# Side-chain swaps in a minibinder against a Roseiflexus nucleotidyl transferase domain

The site on this Roseiflexus protein, which contains a polymerase nucleotidyl transferase domain, posed a mixed chemical problem. Aromatic and aliphatic side chains lay beside charged groups and the exposed backbone of a strand. A binder had to cover the hydrophobic surface without leaving nearby polar atoms unpaired.

Target sequence: MADADGPGAGAPLRVPQGMTPEQFRSFASAVRNGAGHLGSDIRVQGSRTAGTARPDSDIDIAIRVSPERFNQLIRERFGTPNPGSAKEHTMLHALEERFGYPVDISVIREGGPFDRGPWVPLPNE

Starting design, a helical minibinder of 88 residues: MSLRERRRRLFRDLKEVLGELAESLGDEELIRAFEAFRRRPDNLRAAAKLVKAFREAVARSGSPEDKRLLEIAEEILWNLAFYSEDNQ

Here is the predicted structure of the unmutated complex.
């Protein structure tokens, strides 16, 4: 369901609210370097794409994968004694320090409970 | 909101979903395991083990709604992985 009151009436912002295009490319590069191994369909969702963000709003990042890949990844990550990742955690800290607002990131299923609009793709390279 | 606060909220959400799922399944052993998990400090490894036990139970006898609740729990667990360091 679209949040219809933003710029372009029902269309998401091409660049998340609060970023320049250059900042968004730099942000995307950092996210793909730190988390791109999980999946390539990485999206910005939520208020910063809808144009309804507050200055302190999160930027919501979804790594969207097929249900089959989701099941594979969950078995691989959570079949170990130590499922946390210092690399991913360090990436989040660095991003929040650099851009000044919280980053909310997860792996989600295509068609799953968190696969929702509006969204824009995280730029490649 | 800090990474620590976000992590705390995600554990709260996970407990809500797993509590709902435990009640729906009616599995006494899962209910006991869930209550023990709730009483201990938040820990990703413990959460992952518990979600795995729920996944096995849902596979054996879960309704479609039980499967949906499990999917929510699994996606929250993924969110938690980003906010947890090793041995957290």

All structures and binding changes described here were computed, and none was measured. Each candidate was made from the best design so far and compared with it. Swaps always refer to binder residues.

## Leu44→Phe + Asp86→Pro

Leu44, in the binder's third helix, rested on target Pro83, while Asp86, in its tail, grazed the target loop from Asn82 to Ala86. The pair was predicted to weaken binding and was dropped. Phe44 added contact with target Phe78 and Pro86 met target Asn82, but binder Asn79 and Ser84 lost hydrogen bonds to the target backbone. Those losses may have outweighed the extra packing.

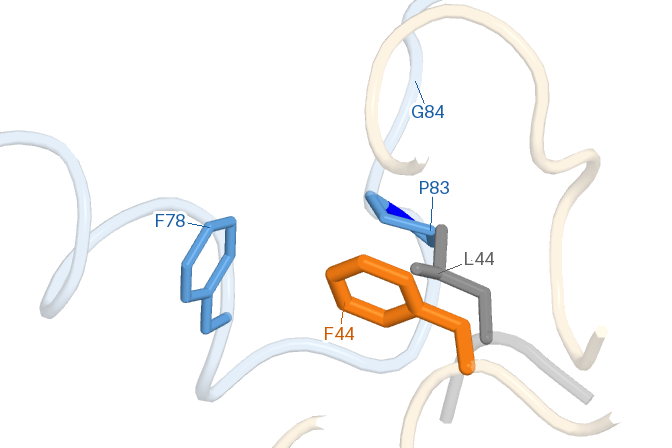
Leu44→Phe beside target Phe78, Pro83 and Gly84, with the old side chain gray, the new one orange and target residues blue. Here and below, any dashes link polar atoms that lie close in one sampled model; some don't hold up in repeat predictions, and the text doesn't count them.

## Arg45→Lys + Glu85→Asp

Arg45 lay against target Pro81, and the tail residue Glu85 hydrogen-bonded to target His89. Computed binding stayed level, and neither swap was kept. Lys45 preserved the proline contact, whereas the shorter Asp85 lost its hydrogen bond, suggesting that this bond contributed little.

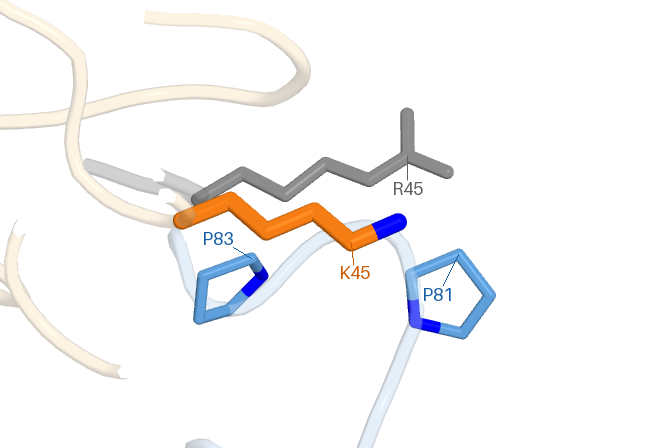
Arg45→Lys near target Pro81 and Pro83.

## Met1→Val + Glu75→Phe

Met1 only brushed target Pro102. Glu75, in the fourth helix, lay among target Phe70, Ile108, Pro113 and Phe114, with a salt bridge to Arg109 and a backbone hydrogen bond to Ser106. The candidate was predicted to bind far worse and was discarded. Val1 found no stable partner. Phe75 retained some packing but could not pair with target Arg109, which also lost its bridge to binder Glu74 while gaining one to Glu71. Position 75 was the likelier cause, although it was not changed alone.

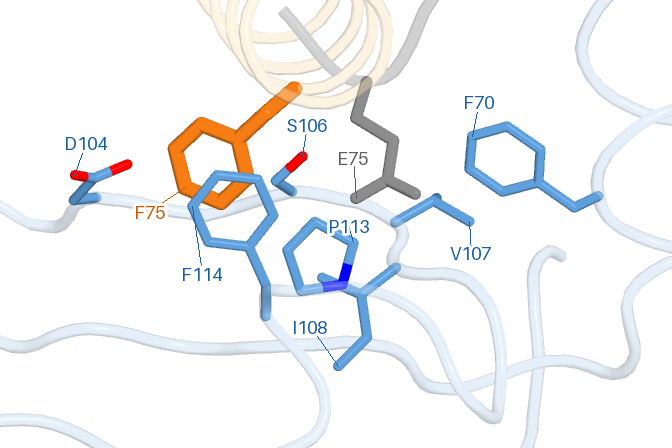
Glu75→Phe among target Phe70, Ser106, Ile108, Pro113 and Phe114.

## Phe82→Trp

Phe82, near the end of the fourth helix, touched target Ala35, Leu38, Glu88, Ile105 and Ser106. The modelled interaction was essentially unchanged, so phenylalanine stayed. The indole reached target Met91 and Leu92 and hydrogen-bonded to the Ile105 backbone, but binder Glu75 and Asn79 each lost a hydrogen bond. Gains and losses apparently cancelled.

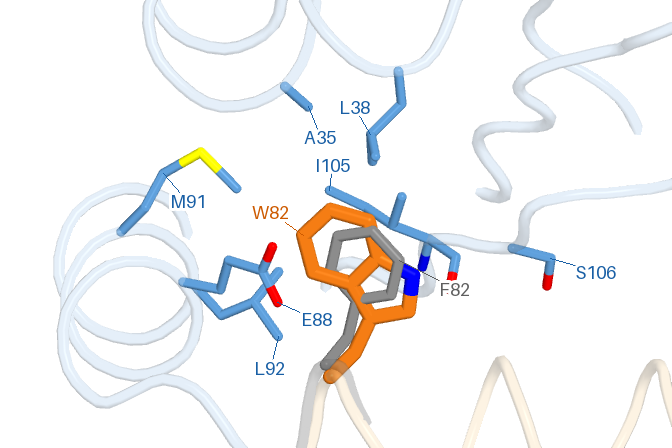
Phe82→Trp with target Leu38, Glu88, Met91, Leu92 and Ile105.

## Glu75→Asp + Phe82→Val

Glu75 paired with target Arg109, and Phe82 lay against target Leu38 and Ile105. Computed binding fell steeply, and the pair was rejected. The binder could not be placed reliably, so no new contacts could be read. Aspartate keeps the charge with less reach and valine is much smaller than phenylalanine, so two contact points may have loosened together.

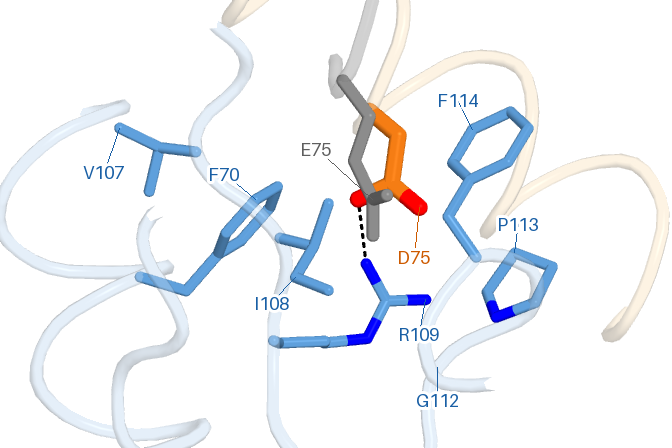
Glu75→Asp near target Phe70, Ile108, Arg109 and Phe114.

## Glu75→Trp + Ser84→Thr

Glu75 combined its salt bridge with hydrophobic contacts, while Ser84 shared a backbone hydrogen bond with target Ser85. These swaps were predicted to destabilize the complex and were set aside. Trp75 touched target Ser106, Ile108 and Phe114 but lacked the salt bridge, and Thr84 lost the backbone bond. A larger ring seemed a poor substitute for the carboxylate, though threonine may have shared the cost.

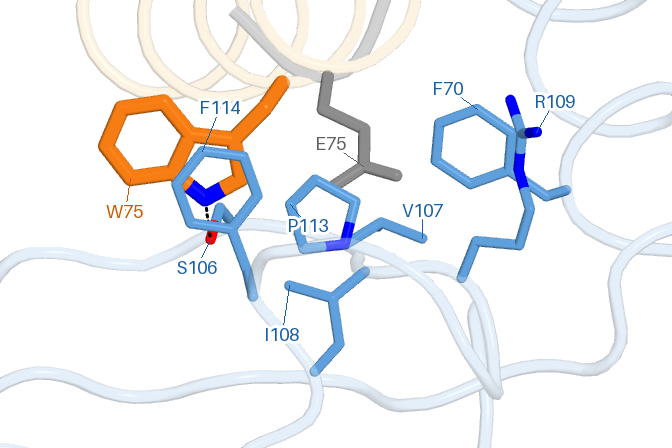
Glu75→Trp beside target Ser106, Ile108, Arg109 and Phe114.

## Ile72→Asn + Phe82→Leu

Ile72, in the fourth helix, touched target Pro113, and Phe82 spanned target Leu38, Glu88 and Ile105. The modelled interaction got weaker, leaving the starting design in place. Asn72 still met the proline, now with a polar group, and Leu82 retained Glu88 and Ile105 but missed Leu38. Either swap could have reduced hydrophobic burial.

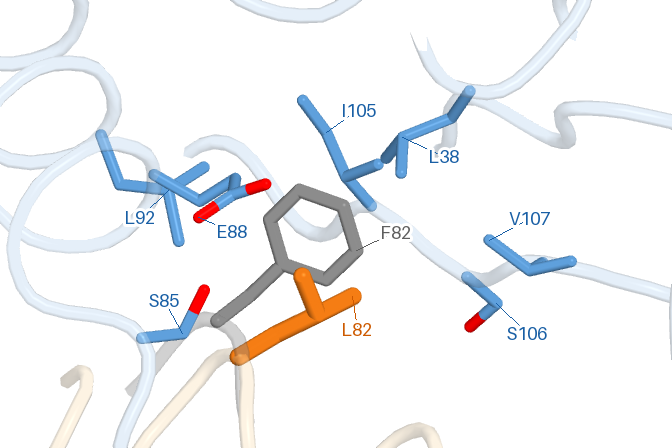
Phe82→Leu with target Leu38, Glu88, Leu92 and Ile105.

## Leu3→Tyr

Leu3, in the first helix, leaned on target His89, His93 and Glu96. Predicted binding held steady, and the swap was not adopted. Tyr3 exchanged His89 for Leu92, while binder Glu85 lost its hydrogen bond to His89. This helical surface seemed to accept a ring without rewarding it.

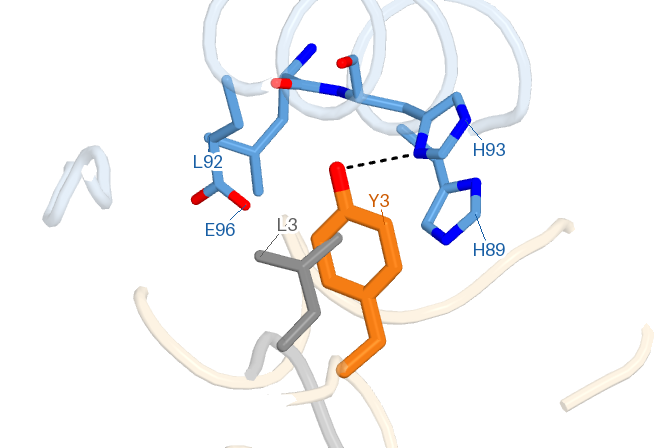
Leu3→Tyr against target His89, Leu92, His93 and Glu96.

## Phe82→Ala

The Phe82 ring reached from target Leu38 to the strand at Ile105 and Ser106. With alanine, computed binding went down, and phenylalanine was retained. The methyl group only skimmed target Glu88, His89 and Leu92, and binder Trp78 lost contact with target Phe78. This single swap showed that the ring contributed in the starting design, probably by filling space.

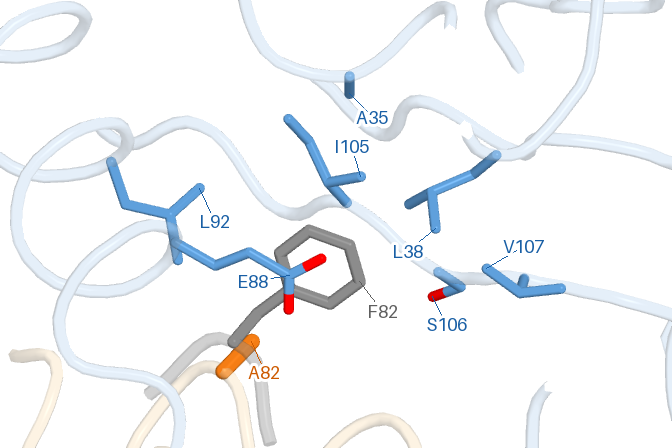
Phe82→Ala near target Leu38, Glu88, Leu92 and Ile105.

## Glu75→Leu + Phe82→Leu

Glu75 supplied a counter-charge to target Arg109, and Phe82 covered target Leu38 and Ile105. The double swap was predicted to destabilize the complex severely and was abandoned. No dependable binding arrangement emerged. Losing the charge and shrinking the hydrophobic contact was a plausible cause, but there were no contacts to confirm it.

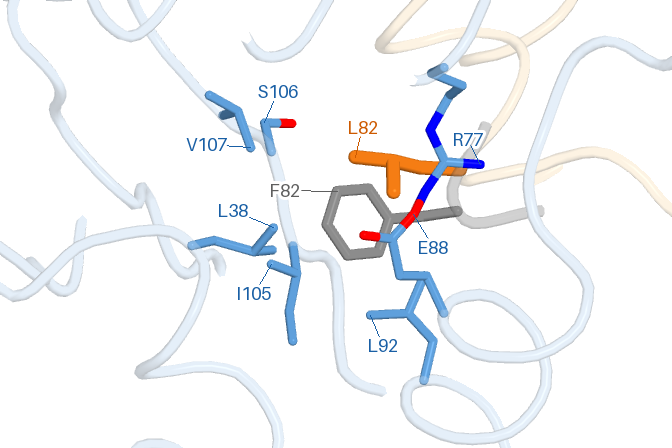
Phe82→Leu amid target Leu38, Arg77, Glu88, Ile105 and Val107.

## Leu3→Ile + Asn87→Tyr

Leu3 touched target His89, His93 and Glu96, and the backbone of tail residue Asn87 hydrogen-bonded to target Asn82. The candidate was predicted to bind about equally well and was not kept. Ile3 held only His93. Tyr87 spread over target Gly84 to Ala86 and His89, while binder Ser84 and Glu85 lost hydrogen bonds. The tail seemed to trade one set of contacts for an equivalent one.

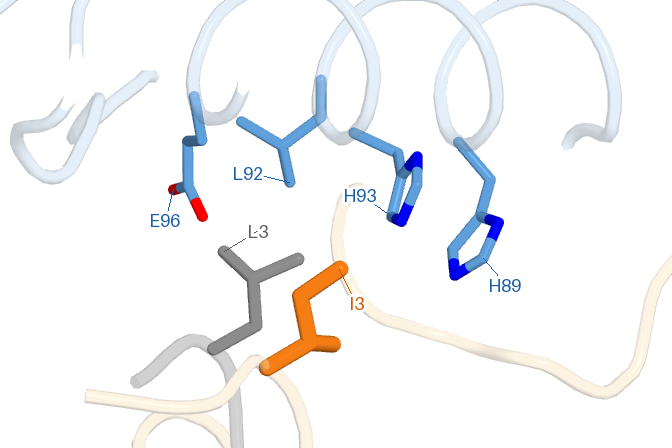
Leu3→Ile facing target His89, Leu92, His93 and Glu96.

## Trp78→Phe

Trp78, in the fourth helix, occupied a largely hydrophobic pocket formed by target Leu38, Phe70, Leu73, Ile74, Arg77, Phe78 and Val107. The swap was predicted to strengthen binding, and this became the best design so far. The smaller ring gave up target Leu38 and Phe78 but kept the rest. Binder Ala81 now reached target Arg77, and Phe82 reached Val107. Binder Asn79 exchanged its hydrogen bonds to target Asp104 and Ile105 for one to the Val107 backbone. Less bulk may have let the helix settle more comfortably.

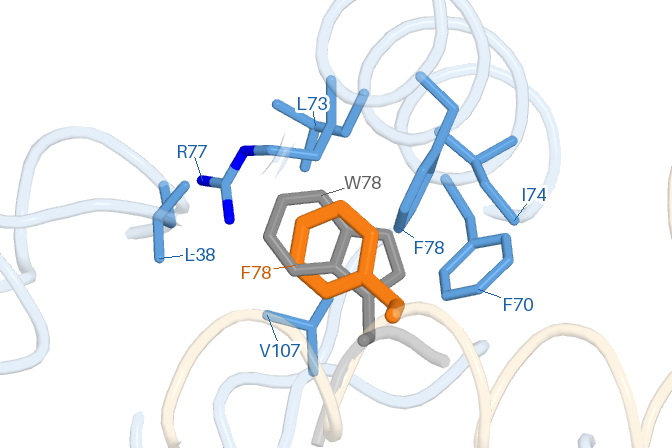
Trp78→Phe with target Phe70, Leu73, Ile74, Arg77 and Val107.

## Leu77→Tyr

Leu77, next along the same helix, rested on target Phe78. There was no clear change in computed binding, so the design continued with Trp78→Phe alone. Tyr77 added contact with target Ile74 and a hydrogen bond to the Arg77 backbone, but binder Leu44 and Ala48 lost target Phe78. The ring apparently took over surface that was already covered.

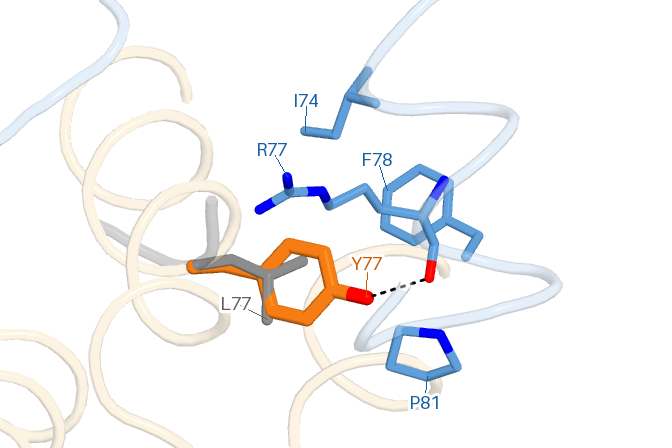
Leu77→Tyr beside target Ile74, Arg77, Phe78 and Pro81.

## Ala81→Ser + Phe82→Ile

Ala81 now touched target Arg77, and Phe82 contacted target Leu38, Glu88, Ile105 and Val107. The modelled interaction got stronger, and both swaps were carried forward. Ser81 hydrogen-bonded to target Arg77 and formed a backbone bond with Ser85. Ile82 made only glancing contacts, but the binder's Phe78 reached target Leu38. The new polar pairing and fuller use of the pocket may have made the ring at position 82 dispensable, although neither swap was tested alone.

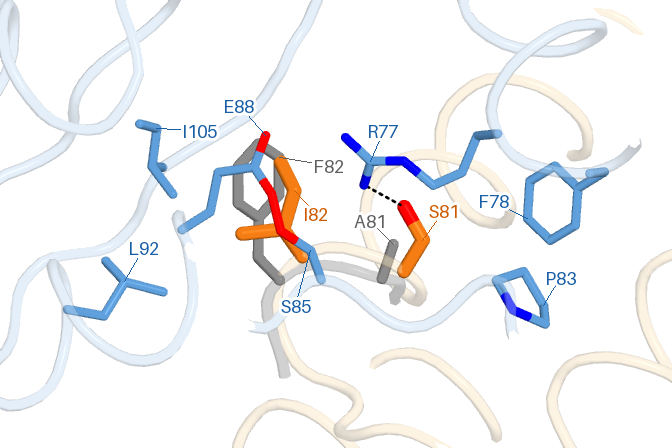
Ala81→Ser + Phe82→Ile with target Arg77, Ser85, Glu88, Leu92 and Ile105.

## Glu85→Pro + Asn87→Asp

In the tail, Glu85 lay on target His89, and Asn87 just brushed target Asn82. The complex was predicted to be about as stable as before, and neither swap was retained. Pro85 kept the histidine contact, Asp87 had no consistent partner, and binder Asp86 lost target Asn82. Again, the tail side chains seemed to matter little.

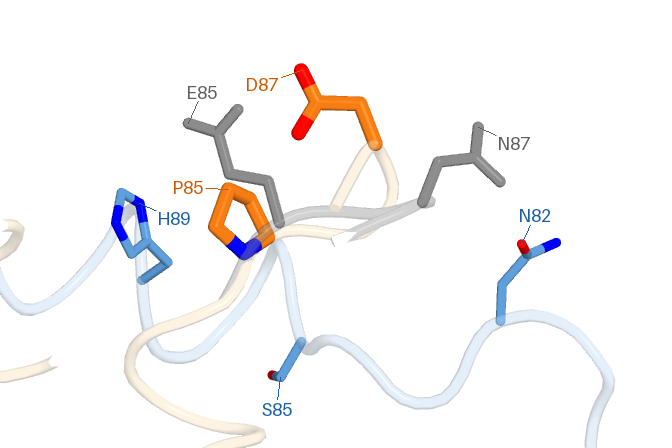
Glu85→Pro + Asn87→Asp near target Asn82, Ser85 and His89.

## Glu74→Val + Tyr83→Lys

Glu74 touched target Phe70 and formed a salt bridge with Arg109. Tyr83, at the end of the fourth helix, lay on target Leu92 and hydrogen-bonded to Asp104 and the Ile105 backbone. Computed binding went down sharply, and the pair was discarded. Val74 touched only target Ile74, and Lys83 made no lasting contact. The binder shifted, carrying its Leu3 from the target's His89 helix to Phe114. Both original residues probably helped position the binder, but their shares could not be separated.

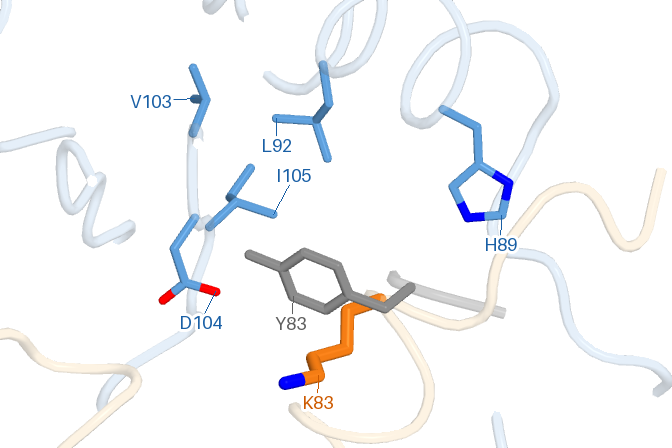
Tyr83→Lys near target His89, Leu92, Asp104 and Ile105.

## The best design overall

The best design carried Trp78→Phe + Ala81→Ser + Phe82→Ile. It was predicted to bind far better than the starting design, with a confidently modelled interface.

Final sequence: MSLRERRRRLFRDLKEVLGELAESLGDEELIRAFEAFRRRPDNLRAAAKLVKAFREAVARSGSPEDKRLLEIAEEILFNLSIYSEDNQ

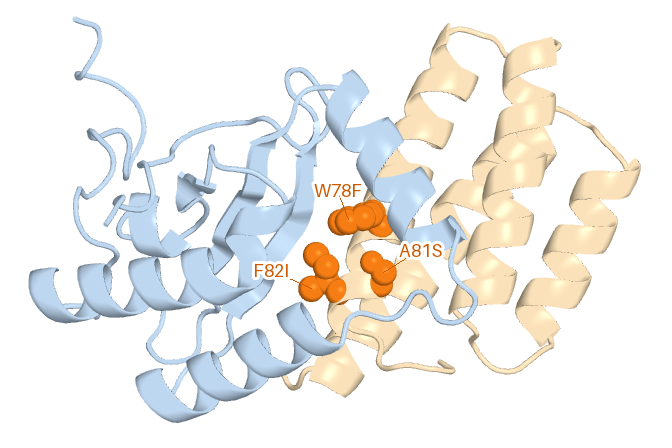
The whole final complex, with the target pale blue, the binder pale orange and side chains that differ from the start as orange spheres.

## What the predictions favored at this site

The binder's fourth helix carried most of the interface. At position 78, the predictions favored phenylalanine over tryptophan in the pocket lined by target Phe70, Leu73, Ile74 and Val107. Position 82 depended on its neighbors. Alongside Trp78 it suited a large aromatic, whereas with binder Phe78 and Ser81 a lightly engaged isoleucine sufficed, with the serine hydroxyl pairing with target Arg77.

Polar partners flanked this core. Binder Glu74 and Glu75 balanced target Arg109, Asn79 hydrogen-bonded to the strand backbone, and Tyr83 combined a ring against target Leu92 with a hydroxyl for the strand. Binder Arg6 paired with target Asp58 and Asp104. Every candidate that replaced Glu75 was predicted to bind worse, though each carried another swap.

Extra bulk at positions 3 and 77 and changes at 85 and 87 brought no predicted gain. The predictions favored a snug ring in the pocket with its polar surroundings satisfied, and argued against shortening or neutralizing Glu75, shrinking Phe82 without supporting changes, or removing Glu74 and Tyr83 together.